The target is a ubiquitin-like domain-containing protein from Chlamydomonadales.

Target sequence: MDEGESINVRFRHAAGDLGPFAFSEASSVQVLKDKVFAEWPKDGLWSKEPPSQPADVRLIISGKFLDSAKQLKEYKRDMGEVKPDTVVTMLVHIRPQPAPTKQQGTQTPQKQEQKGCGCIIC

Starting binder: MSKKKKKDDDDVEEFVQFILQLPEKMKHSDKKARKYQLDFLKETVRQFGGAVKEFFEEIMKKAEDIAELAELLEKNEDKLRELIREFFKSK

A model of the two together, with the target as the first chain:
Amino acid sequence: MDEGESINVRFRHAAGDLGPFAFSEASSVQVLKDKVFAEWPKDGLWSKEPPSQPADVRLIISGKFLDSAKQLKEYKRDMGEVKPDTVVTMLVHIRPQPAPTKQQGTQTPQKQEQKGCGCIIC
Amino acid sequence: MSKKKKKDDDDVEEFVQFILQLPEKMKHSDKKARKYQLDFLKETVRQFGGAVKEFFEEIMKKAEDIAELAELLEKNEDKLRELIREFFKSK
């Protein structure tokens, strides 16, 4: 039996869902924001308003924005009944980014973004 | 030490702007994007529950399409803001 120390969380955004991912209930909200940022897809609807940094990720449960410094367990009452196989859904809002400076030279944008993306070492 | 009132006011405004602006984005989105955007909006409203949910559902019933939804929400911005503000006060 899993201890009550792990919570499965699905992140819902206007572009789609991410997860679910498992987090310790003692994880800070910052850890969740880091995960959402790291897993943010780079194509389709997800690329229209991507976060520039983890802090741009705003997480919401039961109408409350989660405080980055708090732990998930502090929000357990907002999650309803959480069992080992329950998936808690959080909403994700991305803070608007300022428009980039116009850099319209003919310097083609780069076509180089992939470096092998080793960050997912799965 | 939390400045709860100030934080709540910022959160209220963020939600109001989100709810007002998303239908405008949906007007320019393809059918697949609109489905996700609408589902996200409905879920956001559902999490507030209560008067906010009832208000939004009434607007949804009156609106025949996305353009009308956006127009009705803009016309009722003050009511939406008041209801969301009341939600944060009760929490």
């Amino acid at each position: 039996m899993d201890e009550g120390e792990s919570i499965n969380v699905r992140f819902r955004h206007a572009a789609g869902d991410l997860g679910p991912f498992a987090f310790s209930e003692a994880s800070s909200v910052q850890v969740l924001k880091d995960k959402v940022f790291a897993e943010w897809p780079k194509d389709g609807l997800w690329s229209k308003e991507p976060p520039s940094q983890p802090a741009d990720v705003r997480l919401i449960i039961s109408g409350k924005f989660l405080d980055s410094a708090k732990q998930l367990k502090e929000y357990k009452r907002d999650m309803g009944e959480v069992k080992p196989d329950t998936v808690v859904t959080m909403l994700v809002h991305i803070r608007p980014q300022p428009a980039p400076t116009k850099q319209q030279g003919t310097q083609t944008p780069q076509k180089q973004e992939q470096k092998g993306c080793g960050c997912i070492i799965c | 030490m939390s400045k709860k009132k100030k934080k709540d006011d910022d959160d209220v405004e963020e939600f109001v702007q989100f709810i007002l602006q998303l239908p405008e984005k949906m007007k320019h989105s393809d059918k697949k994007a609109r489905k996700y955007q609408l589902d996200f909006l409905k879920e956001t409203v559902r999490q507030f529950g209560g008067a906010v949910k009832e208000f939004f559902e009434e607007i949804m019933k009156k609106a025949e399409d996305i353009a009308e939804l956006a127009e009705l929400l803009e016309k009722n911005e003050d009511k939406l803001r008041e209801l969301i503000r009341e939600f944060f006060k009760s929490k």

Every structure and binding outcome here is a computer prediction, not a measurement.

## Step 1: Lys25 and Phe40

We begin with two replacements in the binder: lysine 25 to arginine in helix 1, and phenylalanine 40 to leucine in helix 2. The starting design has no reliable placement on the target, so we can't say what either residue touches.

Together they are predicted to diminish binding. The variant can't be placed reliably either, which leaves the cause open. The starting sequence remains our working design.

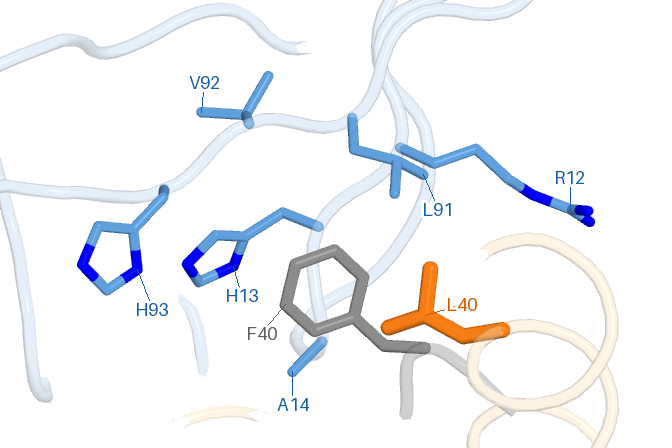
Phenylalanine 40 to leucine, with the old side chain in gray, the new one in orange, and target residues including Arg12, His13, Ala14 and Leu91 in blue. These views use one predicted model apiece and draw its polar contacts as dashes; the text goes by what most predictions agree on, which may be fewer bonds.

## Step 2: Phe87

Next we go to helix 4 and change phenylalanine 87, whose contacts are unknown, to leucine.

Predicted binding stays about level, so we keep phenylalanine. The model does now place the binder, with Leu87 against the target's Gly63, but a clearer pose need not mean a better design.

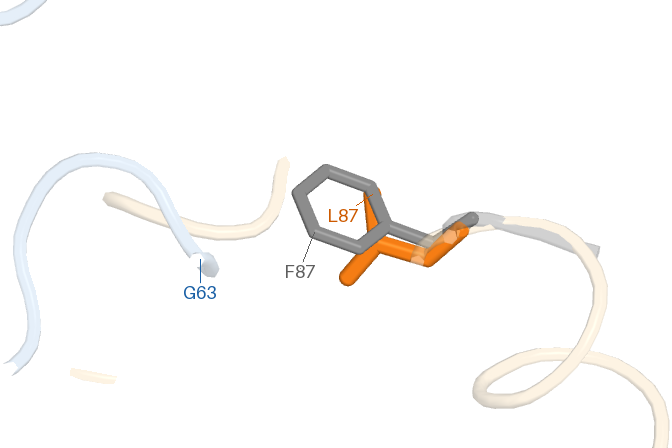
Phenylalanine 87 to leucine beside target Gly63, with the old binder overlaid on the new pose.

## Step 3: Phe48

In helix 2, phenylalanine 48 to tyrosine adds a hydroxyl to a ring whose partners we can't yet identify.

This replacement is predicted to diminish binding, and we drop it. With both poses uncertain, I have no contacts to explain why.

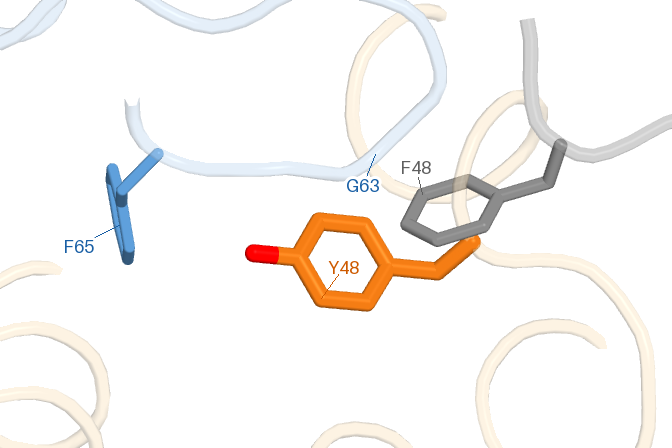
Phenylalanine 48 to tyrosine, shown with target Gly63 and Phe65.

## Step 4: Glu43

Staying in helix 2, we try glutamate 43 to valine, trading a charge for a small hydrophobic group. The glutamate has no contacts we can trust.

The binding prediction is essentially unchanged. Val43 rests on the target's Leu91, a reasonable hydrophobic pairing, but it brings no clear advantage, and glutamate stays.

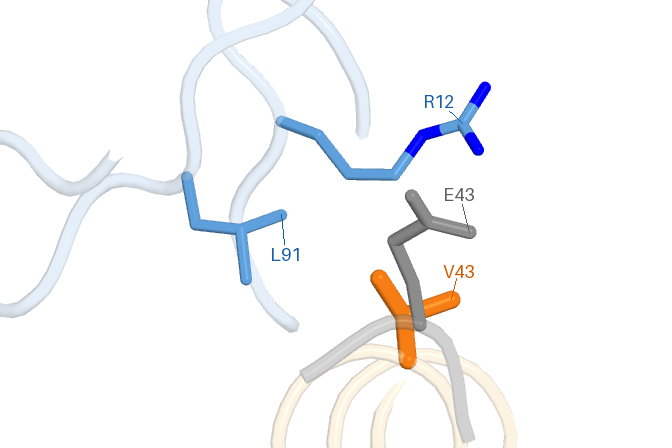
Glutamate 43 to valine, near target Arg12 and Leu91.

## Step 5: Asp11 and Gln37

Now two polar residues become hydrophobic: aspartate 11 to tryptophan in helix 1, and glutamine 37 to leucine in helix 2. Neither original has known partners.

The computed effect is to diminish binding. No dependable pose emerges, and we can't divide the blame between the replacements. Both are discarded.

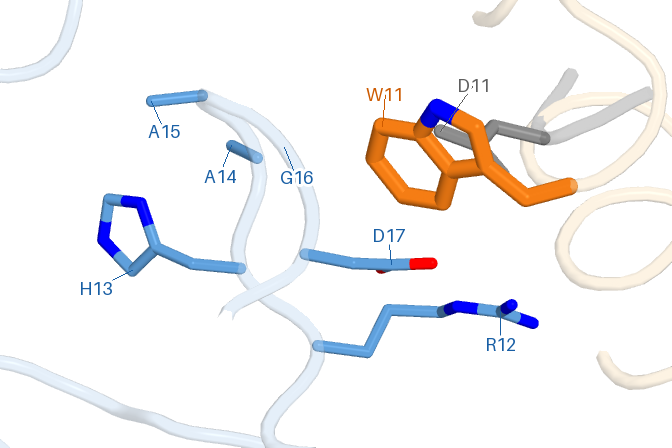
Aspartate 11 to tryptophan with target Arg12 through Asp17, the old binder overlaid on the new pose.

## Step 6: Asp11

What about aspartate 11 to glutamine, by itself? This removes the charge but keeps the position polar. We still don't know what the aspartate touches.

Predicted binding hardly moves, and the binder's position remains unresolved, so we learn little about this side chain's role. We keep aspartate.

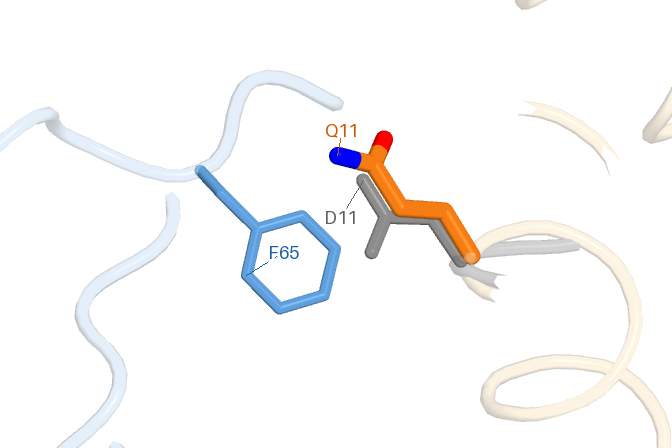
Aspartate 11 to glutamine with target Phe65, the old binder superimposed on the new pose.

## Step 7: Gln37

Back in helix 2, glutamine 37 to arginine puts a long, positive side chain where we have no established contacts.

Arginine is predicted to boost binding, and it enters the working design. We now have a credible pose, with Arg37 lying against Ala14 in a target loop. Arginine's long hydrocarbon stem may suit that small nonpolar residue, although without a reliable earlier pose this is only an inference.

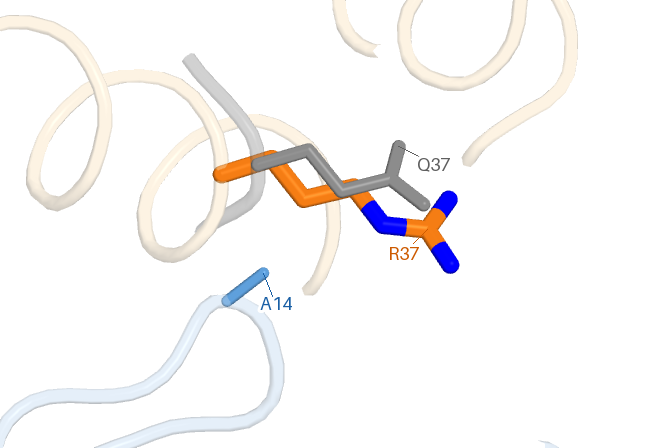
Glutamine 37 to arginine, next to target Ala14.

## Step 8: Lys7 and Asp39

Here we combine lysine 7 to arginine in helix 1 with aspartate 39 to threonine in helix 2. Lys7 has no consistent partner, while Asp39 just grazes the target's Arg12.

The pair is predicted to diminish binding, so neither is kept. The pose becomes uncertain again. Perhaps losing a negative charge near Arg12 matters, but this step doesn't separate the replacements.

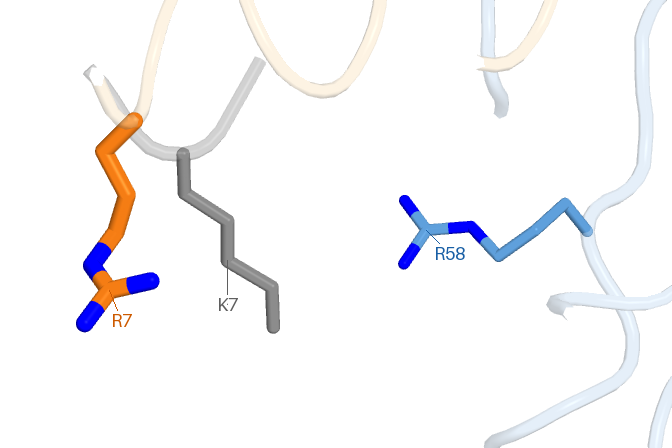
Lysine 7 to arginine with target Arg58, the variant overlaid on the earlier design's pose.

## Step 9: Phe18 and Gln21

Both replacements are now in helix 1: phenylalanine 18 to tyrosine and glutamine 21 to serine. Phe18 sits against the target's Ala14 and His93, and Gln21 makes no lasting contact.

We get a predicted boost in binding, and carry both forward. Tyr18 keeps the ring's partners and also reaches the target's loop residue Glu49, forming a hydrogen bond with it. Ser21 still has no regular partner. Adding a polar bond while preserving the packing is the likeliest explanation, though tyrosine isn't tested alone.

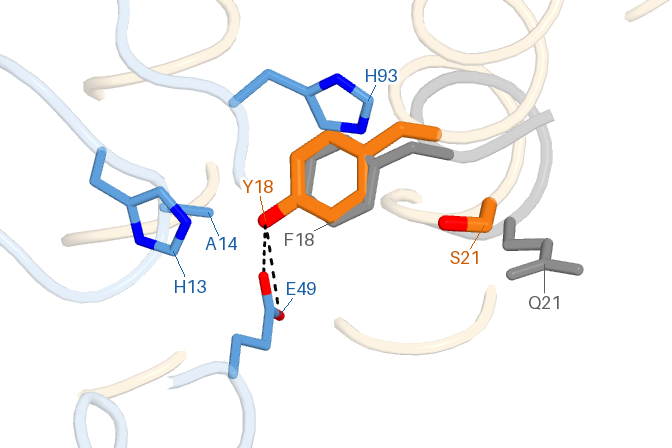
Phenylalanine 18 to tyrosine and glutamine 21 to serine, with target His13, Ala14, Glu49 and His93.

## Step 10: Phe40

Take phenylalanine 40 to isoleucine. In the working design, this helix 2 ring lies across the target's Arg12, His13, Ala14 and Leu91, mostly strand residues.

Isoleucine is predicted to diminish binding sharply, and the model can no longer settle on a pose. Hydrophobic character alone seems insufficient, probably because a smaller, branched side chain can't cover the same surface. Phenylalanine stays.

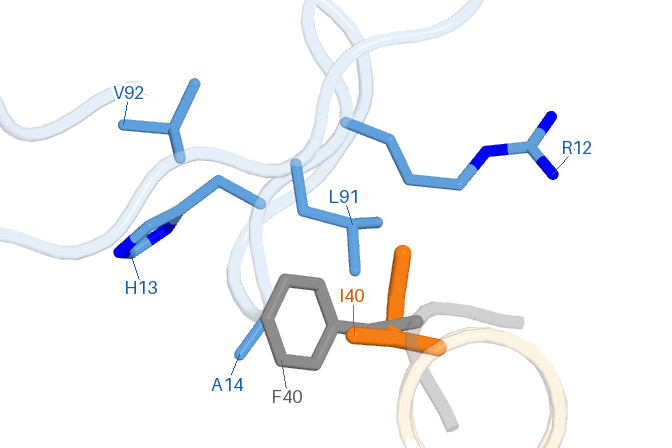
Phenylalanine 40 to isoleucine, among target Arg12, His13, Ala14, Leu91 and Val92.

## Step 11: Lys25 and Phe87

This step pairs lysine 25 to glutamate with phenylalanine 87 to methionine. Lys25 only brushes the target's Glu49, and Phe87 leans on the target loop at Ser62 and Gly63.

Binding is predicted to hold roughly steady. Neither new residue maintains a contact, but the binder's Tyr36 picks up target Leu45, and its Lys91 picks up target Gly63. Those gains may offset the losses. The working design stays as it is.

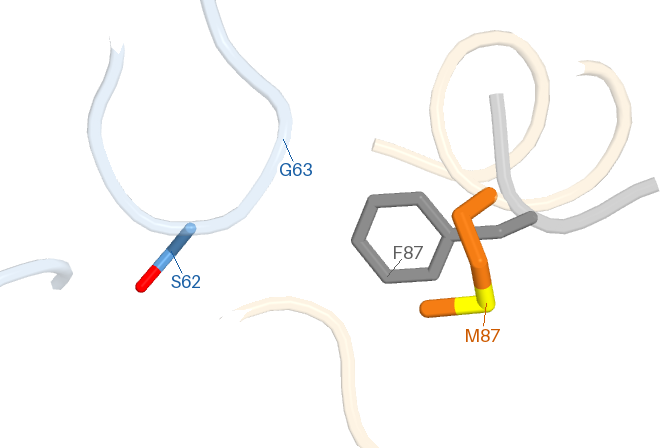
Phenylalanine 87 to methionine, beside target Ser62 and Gly63.

## Step 12: Tyr36

Now consider tyrosine 36 to arginine, in helix 2. The tyrosine covers two small target residues, Ala15 and Gly16.

The model expects this to diminish binding. Arg36 forms a hydrogen bond to the backbone of target Ala14, the binder's Lys25 and Arg37 form salt bridges with target Glu49, and its Glu14 meets target Arg95. Meanwhile, the binder's Phe15 leaves target Ile60, and Tyr18 loses both its Ala14 contact and its bond to Glu49. The new interactions apparently don't repay these losses, so we keep tyrosine.

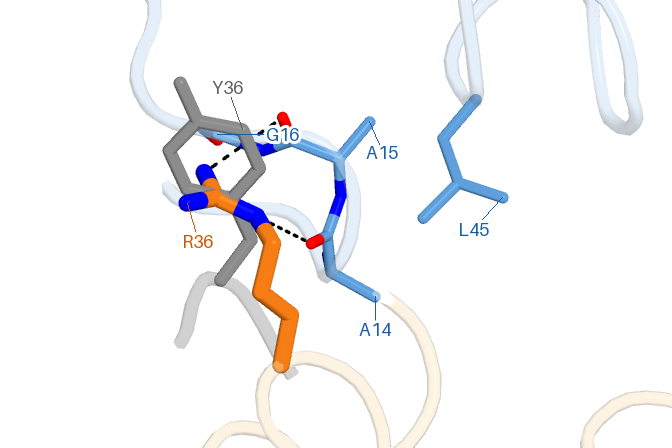
Tyrosine 36 to arginine, with target Ala14, Ala15, Gly16 and Leu45.

## Step 13: Phe88

In helix 4, we change phenylalanine 88 to tyrosine. The existing ring touches Gly63 and Phe65 in the target's loop.

This is predicted to boost binding, and Tyr88 joins the working design. It gives up Phe65 but stays against Gly63 and makes a hydrogen bond to that residue's backbone. Glycine leaves its backbone accessible, which may be why a hydroxyl-tipped ring suits this spot.

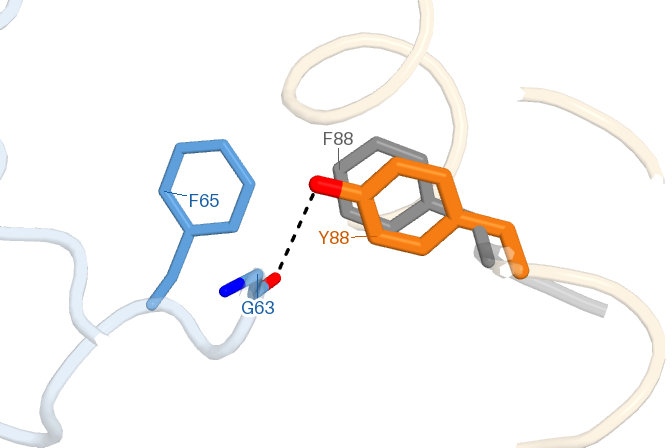
Phenylalanine 88 to tyrosine near target Gly63 and Phe65, with the old binder overlaid on the new pose.

## Step 14: Phe40

Suppose we enlarge a ring, with phenylalanine 40 to tryptophan. Phe40 still spans the target's Arg12, His13, Ala14 and Leu91.

Predicted binding is greatly diminished, and we reject the replacement. Locally, tryptophan looks attractive: it keeps those partners and adds hydrogen bonds to the backbone of target Arg12 and Val92. The binder's Lys25 also gains a salt bridge to target Glu49. But its Val12 comes off target Phe65, and Tyr18 again loses Ala14 and the hydrogen bond to Glu49. My reading is that the extra bulk shifts how helix 1 sits.

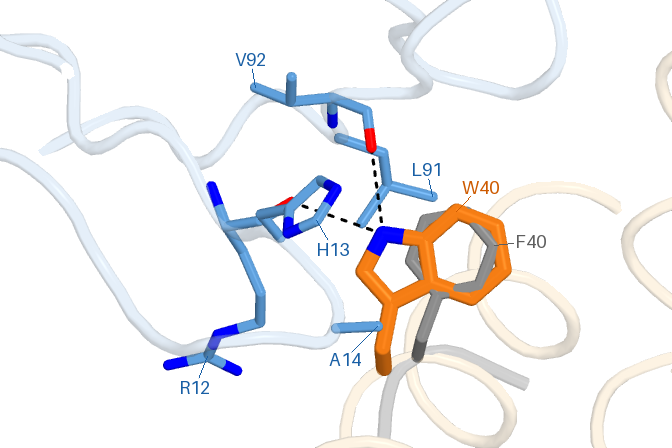
Phenylalanine 40 to tryptophan with target Arg12, His13, Ala14, Leu91 and Val92, the old binder superimposed on the new pose.

## Step 15: Lys25

Next is lysine 25 to alanine, in helix 1. In the current working design, the lysine has no persistent contact with the target.

Alanine is predicted to diminish binding severely, leaving no trustworthy pose, so lysine stays. The contacts don't explain this. Nor can we simply say that a positive charge is required, since glutamate was tolerated here in step 11, alongside another replacement in an earlier design.

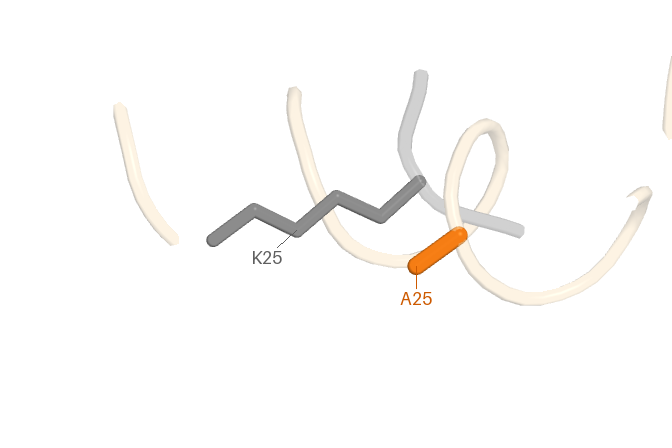
Lysine 25 to alanine, with the variant overlaid on the earlier pose and no target residue near enough to draw.

## Step 16: Ala67

Alanine 67 to glutamate adds size and charge in helix 4, at a position with no regular target partner.

The prediction is for strongly diminished binding, with the binder's placement in doubt. Glutamate might disturb the binder's own fold, but the interface contacts offer no explanation. We retain alanine.

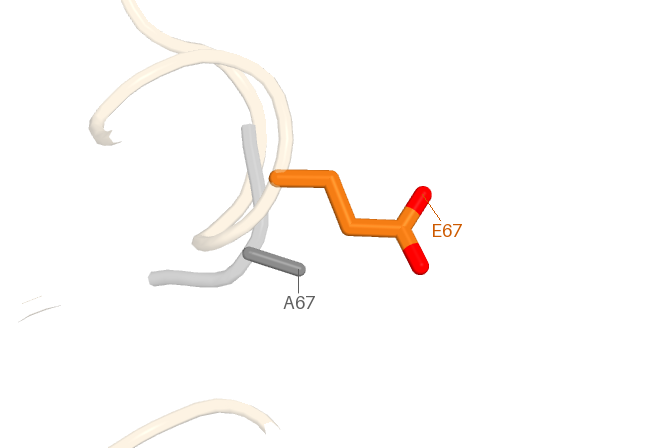
Alanine 67 to glutamate, with the variant superimposed on the earlier pose and no target residue close enough to show.

## Step 17: Phe40

We return to phenylalanine 40 to isoleucine, now with Tyr88 in the binder. The ring's target partners are still Arg12, His13, Ala14 and Leu91.

Once again, isoleucine is predicted to diminish binding by a wide margin, and is dropped. This time we have a pose to inspect. Ile40 holds Arg12 and His13 but misses Ala14 and Leu91.

Helix 1 changes partners too. The binder's Glu14 gains target Phe65 and His93, its Phe15 trades target His93 for Gly63, and its Val12 and Tyr18 lose target Phe65 and Ala14, respectively. Taken with tryptophan, this suggests that phenylalanine's size and shape help seat both helices.

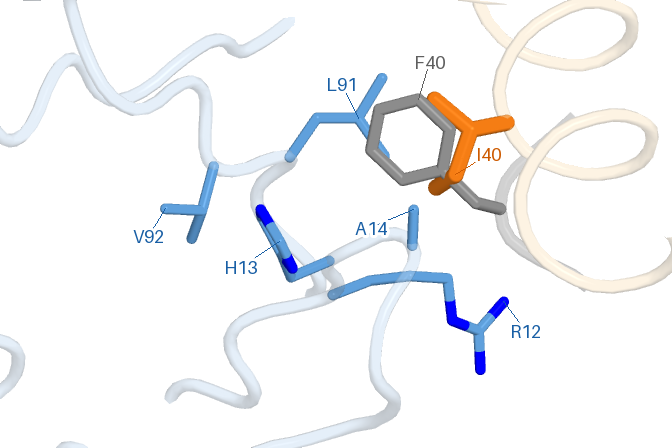
Phenylalanine 40 to isoleucine, shown against target Arg12, His13, Ala14, Leu91 and Val92.

## Step 18: Asp11

Now we reverse a charge in helix 1, with aspartate 11 to lysine. Asp11 rests against the target's Arg58 and Phe65, and forms salt bridges with Arg58 and Arg95.

The reversal is predicted to diminish binding drastically, and no reliable pose survives. Lysine probably turns attraction to those arginines into repulsion. Glutamine made little difference here in step 6, but that design had no established salt bridges to lose. Aspartate stays.

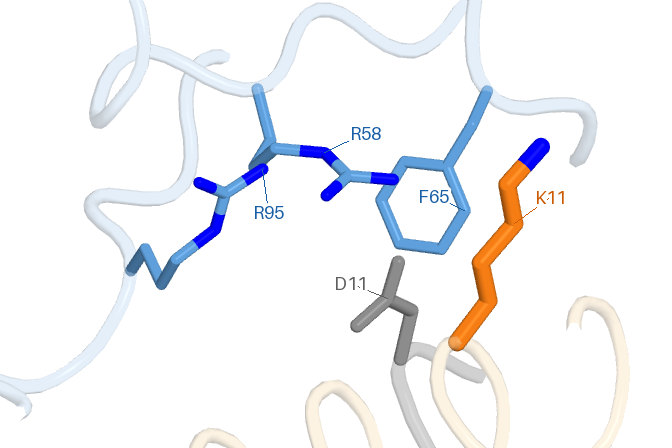
Aspartate 11 to lysine, with target Arg58, Phe65 and Arg95.

## What the target wants

Our best design is the working design from step 13: MSKKKKKDDDDVEEFVQYILSLPEKMKHSDKKARKYRLDFLKETVRQFGGAVKEFFEEIMKKAEDIAELAELLEKNEDKLRELIREFYKSK

It carries phenylalanine 18 to tyrosine, glutamine 21 to serine, glutamine 37 to arginine and phenylalanine 88 to tyrosine. Together these are predicted to boost binding greatly over the start, and the interface is modelled with confidence.

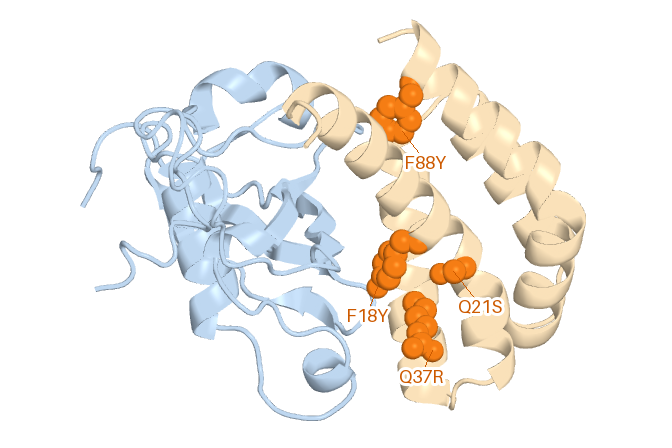
The whole final complex, with the target in pale blue, the binder in pale orange, and side chains that differ from the start as orange spheres.

So what do the predictions favor? On binder helix 2, they favor phenylalanine at 40, spanning target Arg12, His13, Ala14 and Leu91. Nearby, they prefer arginine at 37 against target Ala14, and tyrosine at 36 over Ala15 and Gly16. The binder's Glu43, Thr44 and Gln47 also gather around target Leu91, with Gln47 bonding to the backbone of Ser62 and Thr89, though these steps don't establish what is best at those positions.

On helix 1, they favor a negative charge at 11, facing target Arg58 and Arg95, and a tyrosine at 18 that can both pack and bond to target Glu49. The binder's Glu14 also pairs with Arg58, and its Phe15 covers target Ile60, Phe65 and His93, but neither is varied here. On helix 4, tyrosine at 88 suits the target backbone at Gly63.

The predictions argue against a smaller or larger side chain at binder position 40, a positive charge at 11, and arginine at 36. They also disfavor alanine at 25 and glutamate at 67, for reasons the contacts don't reveal. Above all, they favor new hydrogen bonds that leave the wider interface in place, and disfavor those that come at the cost of helix 1's packing.